Tuning a minibinder against a Mariprofundus protein

The target is a formylglycine-generating enzyme family protein from Mariprofundus sp. EBB-1, possibly just one domain of it. Its site is made mostly of loops and strands, with aromatic side chains interspersed among charged ones. The binder has 69 residues and three helices.

Target sequence: MVSIPAGSFLMGSEASVDRDNKPPHTVHIAAFKMMKYEVTQALYRSVTGDNPSYFKAADLPVERVSWLDVQAFIKQLNMKTGKSFRLPSEAEWEYAARAGHADRYGWDGGVEQASLSAWFGDGSKERTHPVGQKLANDFGLHDMHGNVWEWVQDCWNNSYAGAPADGSAWTTGECSKRVIRGGSWDNDVNYLGSAYRSWFSRSSRYDTLGFRLVQE

Starting binder: RRLTADELFSTPVGDLTPEELADKQEIQLQAFEEQVEDLRQIEEETGGNLIPIQQHMLRASEYRVERLQ

Folding the sequences together gives this model.
């Protein structure tokens, strides 16, 4: 876990051609802790006794987990540890991924430097990779861009009109759909932007889709 | 005895018997068939309107199914 400082940031992107990350809005984030890495297959198995992932190795991110599977995992993890882990809100996720950057990516140097920070496109060799092999961002987080898409707590809303501004999860809207962020090994760099949002059904499972956790 | 999915995927391909390789390939095929089915369900529920990430995933999953058959 790393400590993420309290702060404010502009969530969304006016410059993007996408409509679902507009209007950009200021969000106030309380301090929280976030896992340095996506949840690994080793951690997932140690809690559930199962490894649903398509790509098998202990230090790869767990994938082929639905949003519902993740909720069940969190419940078991909290019972075993006595802690209060949860999925990040979408706002917490974007704040952490930006790590103080207002531009498209959470690293310096734009597209030309993407391969130092992210597993994506041809450089991924069509698979997930062990967590933490690329550079950390300025908050000390790895793989916030690329490797696997990451579930967040929020229901899907197709704009930020009416979105929470206090860093809480948006739990109204189309709640059979849940937000995913960050992009995966199977995407080109255009899908890795800090403001890029997408969704799947909360029951969906894909070899490109995992998660990471936060705690208060 | 038959190997579990974890054993099949952690064994080097050259160490699998032909029967074990076929078992592994069937598990792979089923994984991608499930992904195609989920995306077709999303497509139906959205009135034919898959978003670009979903369109890409559908094509990639269909390609994998074709290669494994």
């Amino acid at each position: 876990m790393v400590s993420i400082p309290a702060g404010s940031f502009l969530m969304g992107s006016e410059a993007s051609v996408d409509r679902d990350n507009k209007p950009p809005h200021t969000v106030h984030i309380a301090a929280f802790k976030m896992m340095k890495y996506e949840v690994t297959q080793a951690l997932y198995r140690s809690v559930t006794g199962d490894n649903p992932s398509y790509f098998k190795a202990a230090d790869l991110p767990v994938e082929r987990v639905s949003w519902l599977d993740v909720q069940a995992f969190i419940k078991q993890l909290n019972m075993k540890t006595g802690k209060s882990f949860r999925l990040p809100s979408e706002a917490e996720w974007e704040y952490a991924a930006r790590a103080g950057h207002a531009d498209r990516y959470g690293w310096d140097g734009g597209v030309e430097q993407a391969s130092l920070s992210a597993w994506f496109g041809d450089g991924s060799k069509e698979r997930t990779h062990p967590v933490g092999q690329k550079l950390a961002n300025d908050f000390g987080l790895h793989d916030m861009h690329g490797n696997v898409w990451e579930w967040v707590q929020d229901c899907w809303n197709n704009s930020y009109a009416g979105a929470p501004a206090d860093g809480s999860a948006w739990t109204t809207g189309e709640c059979s759909k849940r937000v995913i962020r960050g992009g995966s090994w199977d995407n080109d760099v255009n899908y890795l932007g800090s403001a890029y949002r997408s969704w799947f059904s909360r029951s969906s499972r894909y070899d490109t889709l995992g998660f990471r956790l936060v705690q208060e | 005895r038959r190997l579990t999915a974890d054993e099949l995927f952690s064994t080097p391909v050259g160490d699998l018997t032909p029967e074990e390789l076929a078992d592994k390939q069937e598990i792979q095929l089923q994984a991608f068939e499930e992904q195609v089915e989920d995306l077709r369900q999303i497509e139906e529920e959205t009135g034919g309107n898959l978003i670009p990430i979903q369109q890409h995933m559908l094509r990639a999953s269909e390609y994998r199914v074709e290669r494994l058959q």

Nothing here is measured in a lab: structures and outcomes alike are computed predictions. Every mutation is in the binder, and each candidate is made from and compared with the baseline, the best design so far.

What do p.Gln28Ala, p.Gln35Asn and p.Leu39Phe do together? In helix 2, Gln28 hydrogen-bonds to the target's Tyr54, Gln35 to its Arg64 and Asp207 backbone, and both Gln35 and Leu39 rest against its Tyr206.

Result: A large predicted loss, with no reliable model of the complex. Lost hydrogen bonds or crowding could be responsible, but no single mutation can be blamed. The baseline stays.

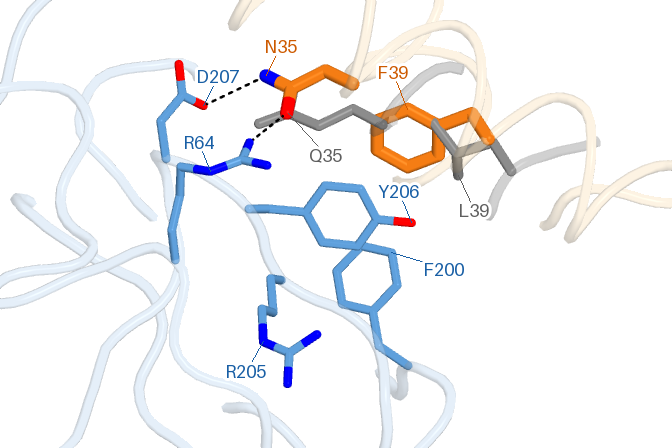
Mutations p.Gln35Asn and p.Leu39Phe near the target's Arg64, Tyr206 and Asp207, with old side chains gray, new ones orange and target residues blue. Each close-up shows one of several predicted models, with close polar atoms joined by dashes; a bond that most other predictions lack is treated as absent in the text.

Does p.Glu66Ala matter? Glu66, in helix 3, makes no lasting contact with the target.

Result: Computed binding is about the same, and Glu66 stays. Alanine makes no steady contact either. Elsewhere, a backbone hydrogen bond from Ala31 to the target's Arg64 disappears at little apparent cost.

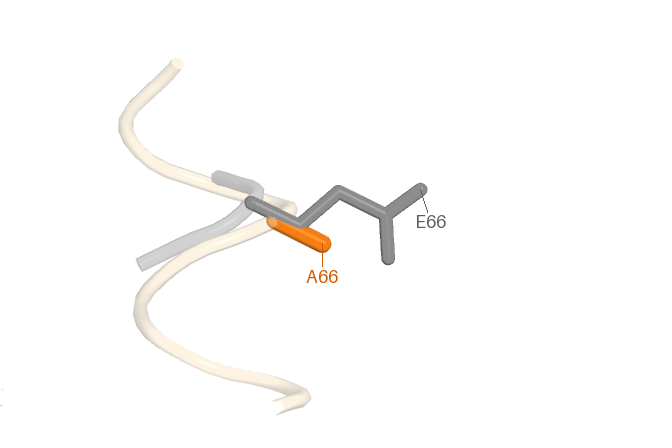
Mutation p.Glu66Ala, with no target residue close enough to draw.

What about p.Phe9Leu? In helix 1, the Phe9 ring lies against the target's Lys56.

Result: Predicted affinity increases, and this becomes the baseline. Leucine keeps the contact, while the binder's Asp6 and Ser10 now also pack against Lys56. The smaller side chain may let the helix settle closer to the lysine's hydrocarbon stem.

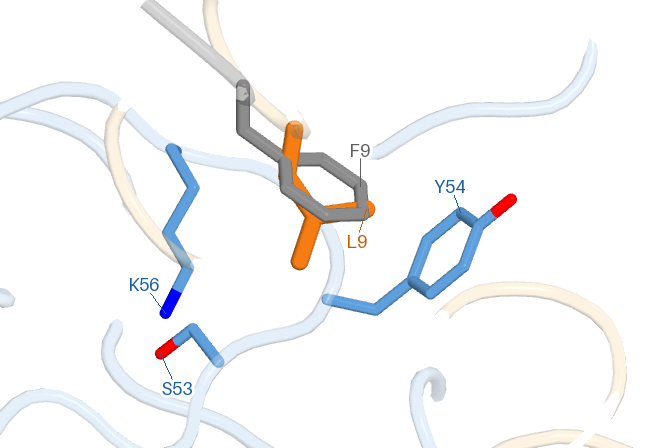
Mutation p.Phe9Leu beside the target's Ser53, Tyr54 and Lys56.

How does a charge reversal, p.Glu44Arg, fare? Glu44 sits in helix 2 without a steady partner on the target.

Result: Predicted affinity hardly moves, so the mutation is left behind. Arginine finds no partner either, which probably explains why the charge matters so little.

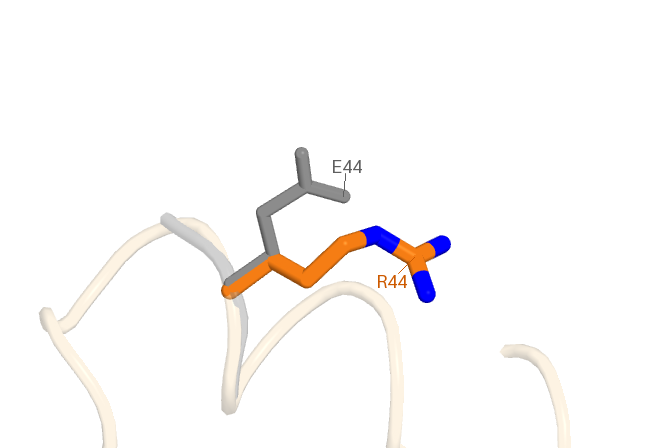
Mutation p.Glu44Arg, with no target residue within drawing range.

What happens with p.Phe32Gln? Phe32, in helix 2, packs against the target's Tyr54.

Result: No clear change in computed binding, and Phe32 stays. Glutamine still meets Tyr54 and adds a hydrogen bond to the target's Asp207. The binder's Arg64 gains a salt bridge to the target's Asp186, but His56 lets go of that aspartate and Gln28 loses its hydrogen bond to Tyr54. These shifts may cancel out.

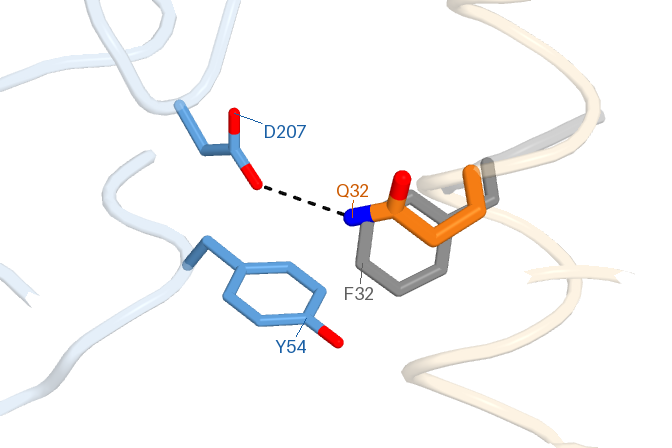
Mutation p.Phe32Gln with the target's Tyr54 and Asp207.

What follows from p.Ile53Arg? Ile53, in helix 3, nestles among the target's Trp149, Tyr191, Tyr196 and Phe200.

Result: Computed binding goes down sharply, and no dependable pose emerges. This aromatic pocket likely suits a compact nonpolar side chain far better than a long, charged one that must shed water to enter. Ile53 stays.

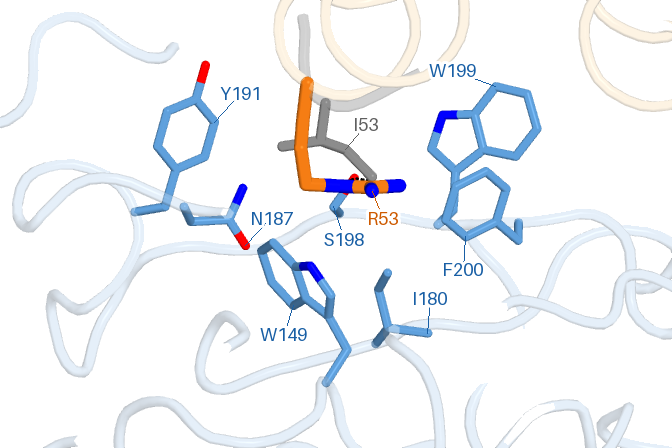
Mutation p.Ile53Arg among the target's Trp149, Tyr191, Trp199 and Phe200.

What does p.Leu9Arg bring? Leu9 leans on the target's Lys56.

Result: A predicted loss, so leucine remains. Arginine still packs against Lys56 but brings two positive charges close together. Their repulsion plausibly outweighs new packing by the binder's Ile51 and Pro52 elsewhere.

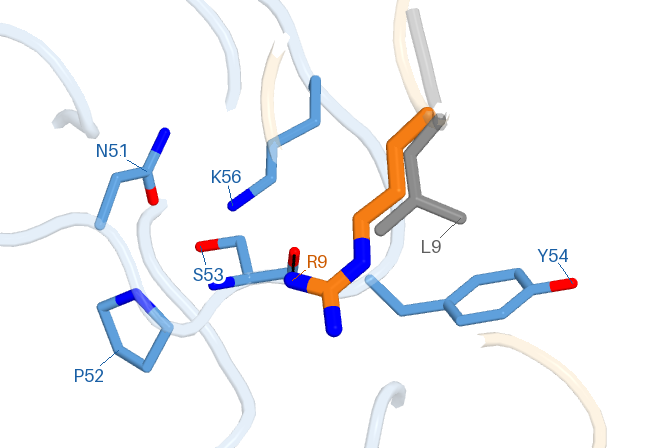
Mutation p.Leu9Arg near the target's Asn51, Tyr54 and Lys56.

Does side-chain length matter in p.Asp6Glu? Asp6, in helix 1, forms salt bridges with the target's Arg45 and Lys56.

Result: Predicted affinity holds roughly level, and Asp6 is retained. Glutamate keeps the Arg45 bridge and packs against Lys56 without bridging to it. Either acid seems to suit this positive patch.

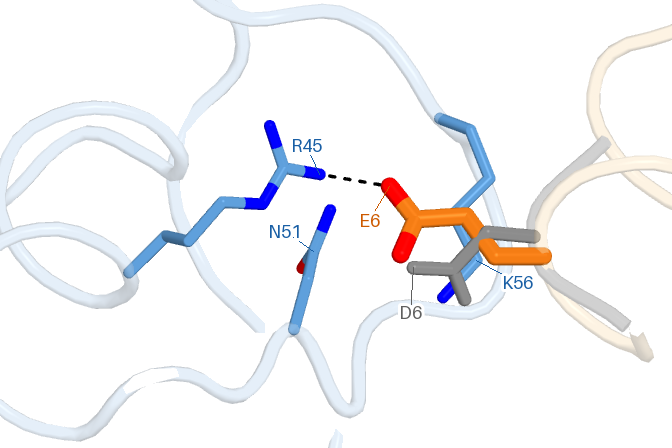
Mutation p.Asp6Glu with the target's Arg45, Asn51 and Lys56.

What comes of p.Ala31Ile? Ala31, in helix 2, sets its methyl group against the target's Tyr54.

Result: Computed binding goes up, and Ile31 joins the baseline. It reaches both Tyr54 and the target's Arg64, probably filling space that alanine leaves open. Leu9 now also touches Tyr54, and the binder's own Arg64 forms a salt bridge with the target's Asp207.

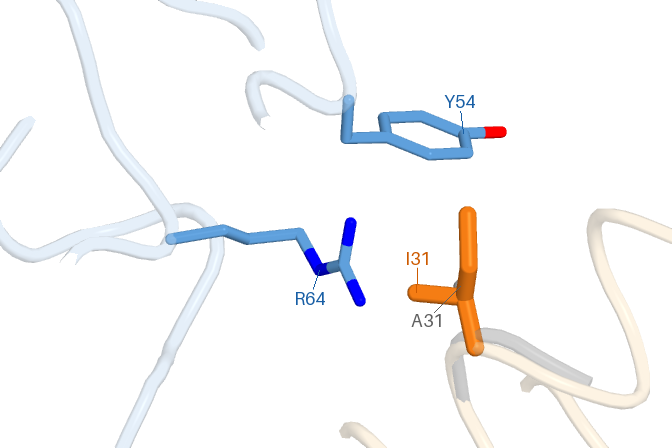
Mutation p.Ala31Ile beside the target's Tyr54 and Arg64.

How does p.Gln28Glu compare? Gln28 both packs against and hydrogen-bonds to the target's Tyr54.

Result: Neither a predicted gain nor a loss, so the baseline stands. Glutamate, similar in shape and also able to accept a hydrogen bond, preserves both interactions, although Ile31 slips away from Tyr54.

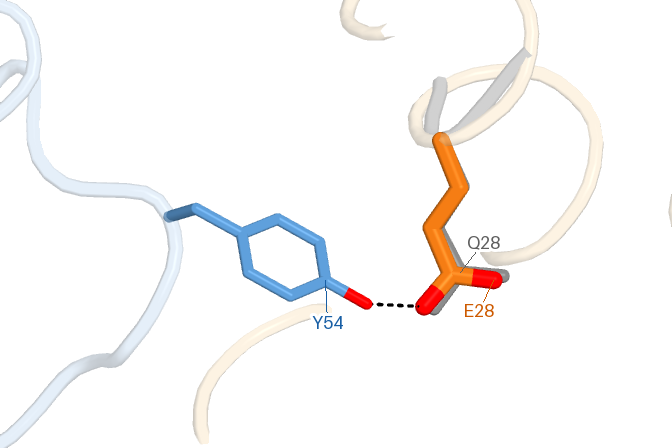
Mutation p.Gln28Glu next to the target's Tyr54.

What if p.Gln28Glu comes with p.Ser10Ala and p.Ser61Asn? Gln28 contacts the target's Tyr54, Ser10 in helix 1 touches its Lys56, and Ser61 in helix 3 has no regular partner.

Result: A predicted gain, and all three enter the baseline. Glu28 and Ala10 keep the old contacts, and Asn61 makes no steady ones. Gln35 adds a hydrogen bond to the target's Asp207 and Met57 reaches its Phe200, while some packing elsewhere is lost. Since p.Gln28Glu alone is neutral, the other mutations may matter more, perhaps through alanine's preference for helices, but neither is tested separately.

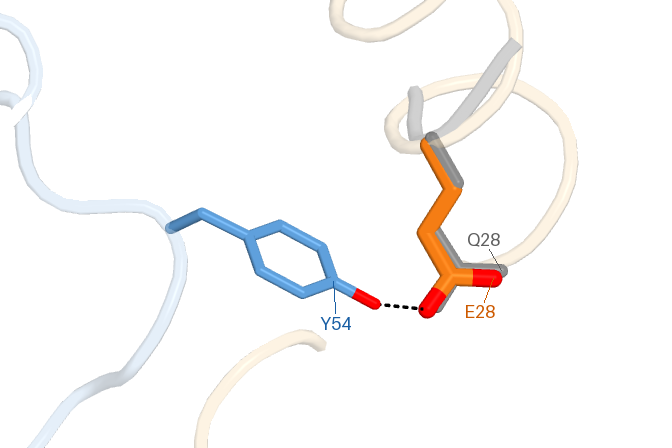
Mutation p.Gln28Glu, from this combined candidate, with the target's Tyr54.

How do p.Ile31Met, p.Ile51Leu and p.Ala60Glu fare together? Ile31 packs against the target's Arg64, Ile51 in a loop meets its Ser198, and Ala60 in helix 3 just grazes its Asp186.

Result: Predicted affinity decreases steeply, leaving no trustworthy pose, and none is kept. Glu60 might repel Asp186, or the reshaped nonpolar side chains might fit poorly; this candidate cannot separate those explanations.

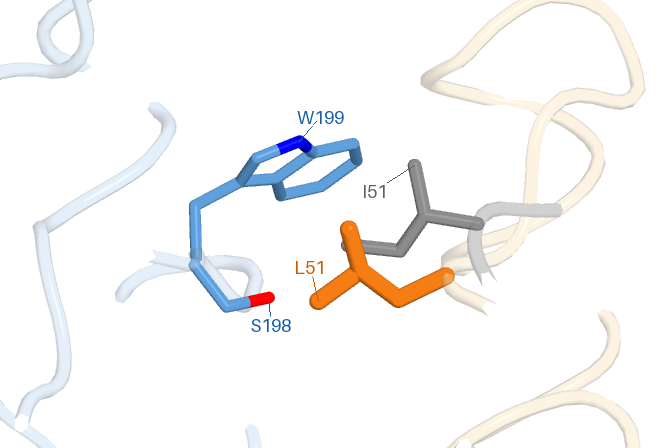
Mutation p.Ile51Leu near the target's Ser198 and Trp199, with the variant laid onto the earlier design's pose.

What is the effect of p.Leu9Thr? In this baseline, Leu9 touches both Tyr54 and Lys56 on the target.

Result: Computed binding goes down, and Leu9 stays. Threonine keeps only the Lys56 contact, probably because it is too short to span both residues.

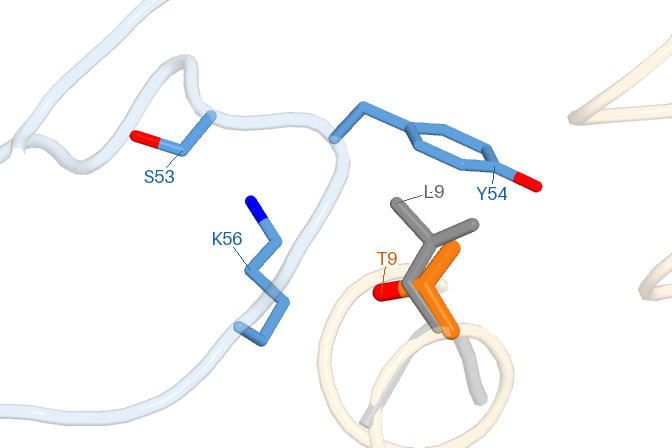
Mutation p.Leu9Thr by the target's Ser53, Tyr54 and Lys56.

And p.Leu9Gln? It puts a longer polar side chain in place of the leucine lying against the target's Tyr54 and Lys56.

Result: Predicted affinity decreases, and the baseline is unchanged. Glutamine touches Lys56 but trades packing on Tyr54 for a hydrogen bond to its backbone. Taken with phenylalanine, arginine and threonine, this suggests the spot prefers a medium-sized nonpolar side chain.

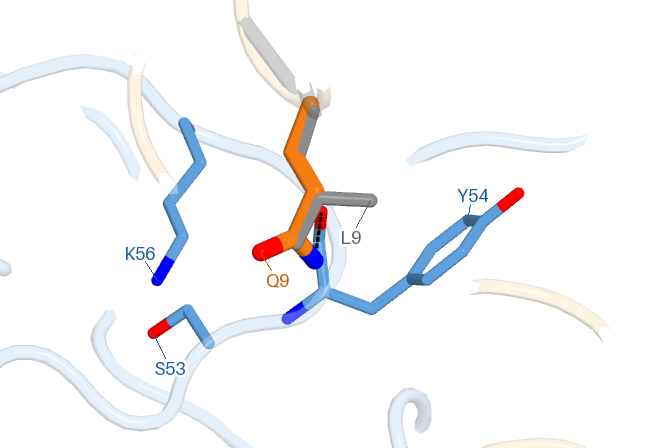
Mutation p.Leu9Gln alongside the target's Ser53, Tyr54 and Lys56.

What does p.Gln35Arg do? Gln35 rests on the target's Tyr206 and hydrogen-bonds to both the backbone and side chain of its Asp207.

Result: The predicted loss is large, so Gln35 stays. Arginine still packs against Tyr206 and forms a salt bridge with Asp207, which makes the size of the drop hard to explain from contacts alone. Glutamine's hydrogen bonds may need a precise reach that the bulkier side chain cannot match.

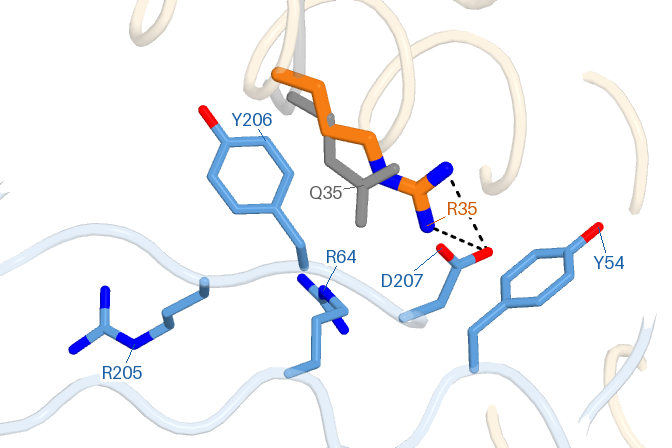
Mutation p.Gln35Arg near the target's Arg64, Arg205, Tyr206 and Asp207.

What happens on restoring the original residue with p.Glu28Gln? Glu28 hydrogen-bonds to and lies against the target's Tyr54.

Result: Computed binding is essentially unchanged, and Glu28 remains. Glutamine makes the same contacts, and Ile31 touches Tyr54 again. Charge here appears to matter little.

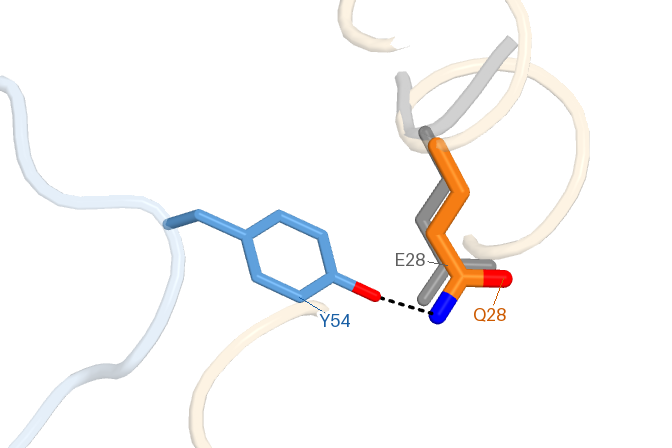
Mutation p.Glu28Gln against the target's Tyr54.

The best design overall carries p.Phe9Leu, p.Ser10Ala, p.Gln28Glu, p.Ala31Ile and p.Ser61Asn. It shows a large predicted gain over the start, and its interface is modelled with confidence.

Final binder: RRLTADELLATPVGDLTPEELADKQEIELQIFEEQVEDLRQIEEETGGNLIPIQQHMLRANEYRVERLQ

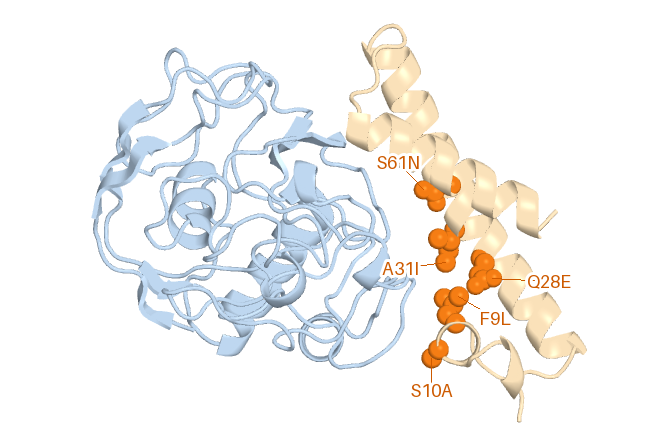
The whole final complex, with the target pale blue, the binder pale orange and side chains that differ from the start as orange spheres.

So what does this target want? The predictions favor compact nonpolar side chains at three binder positions: Ile53 in the target's aromatic pocket, Leu9 against its Tyr54 and Lys56, and Ile31 against its Arg64. They also favor glutamine at binder position 35, hydrogen-bonded to the target's Asp207. There is more freedom at position 6, where either acid pairs with the target's Arg45, and beside its Tyr54, where position 28 accepts glutamine or glutamate and position 32 phenylalanine or glutamine.

Other modelled contacts go untested individually. The binder's Glu34 pairs with the target's Arg64, Asp38 and Leu39 meet its Tyr206, Ile42 and Met57 pack against its Phe200, and His56 hydrogen-bonds to its Asp186.

The predictions argue against arginine at binder positions 9, 35 and 53, and against polar replacements for Leu9, even where a new salt bridge or hydrogen bond appears. The mutations tried at positions 44 and 66, away from the interface, offer no predicted gain.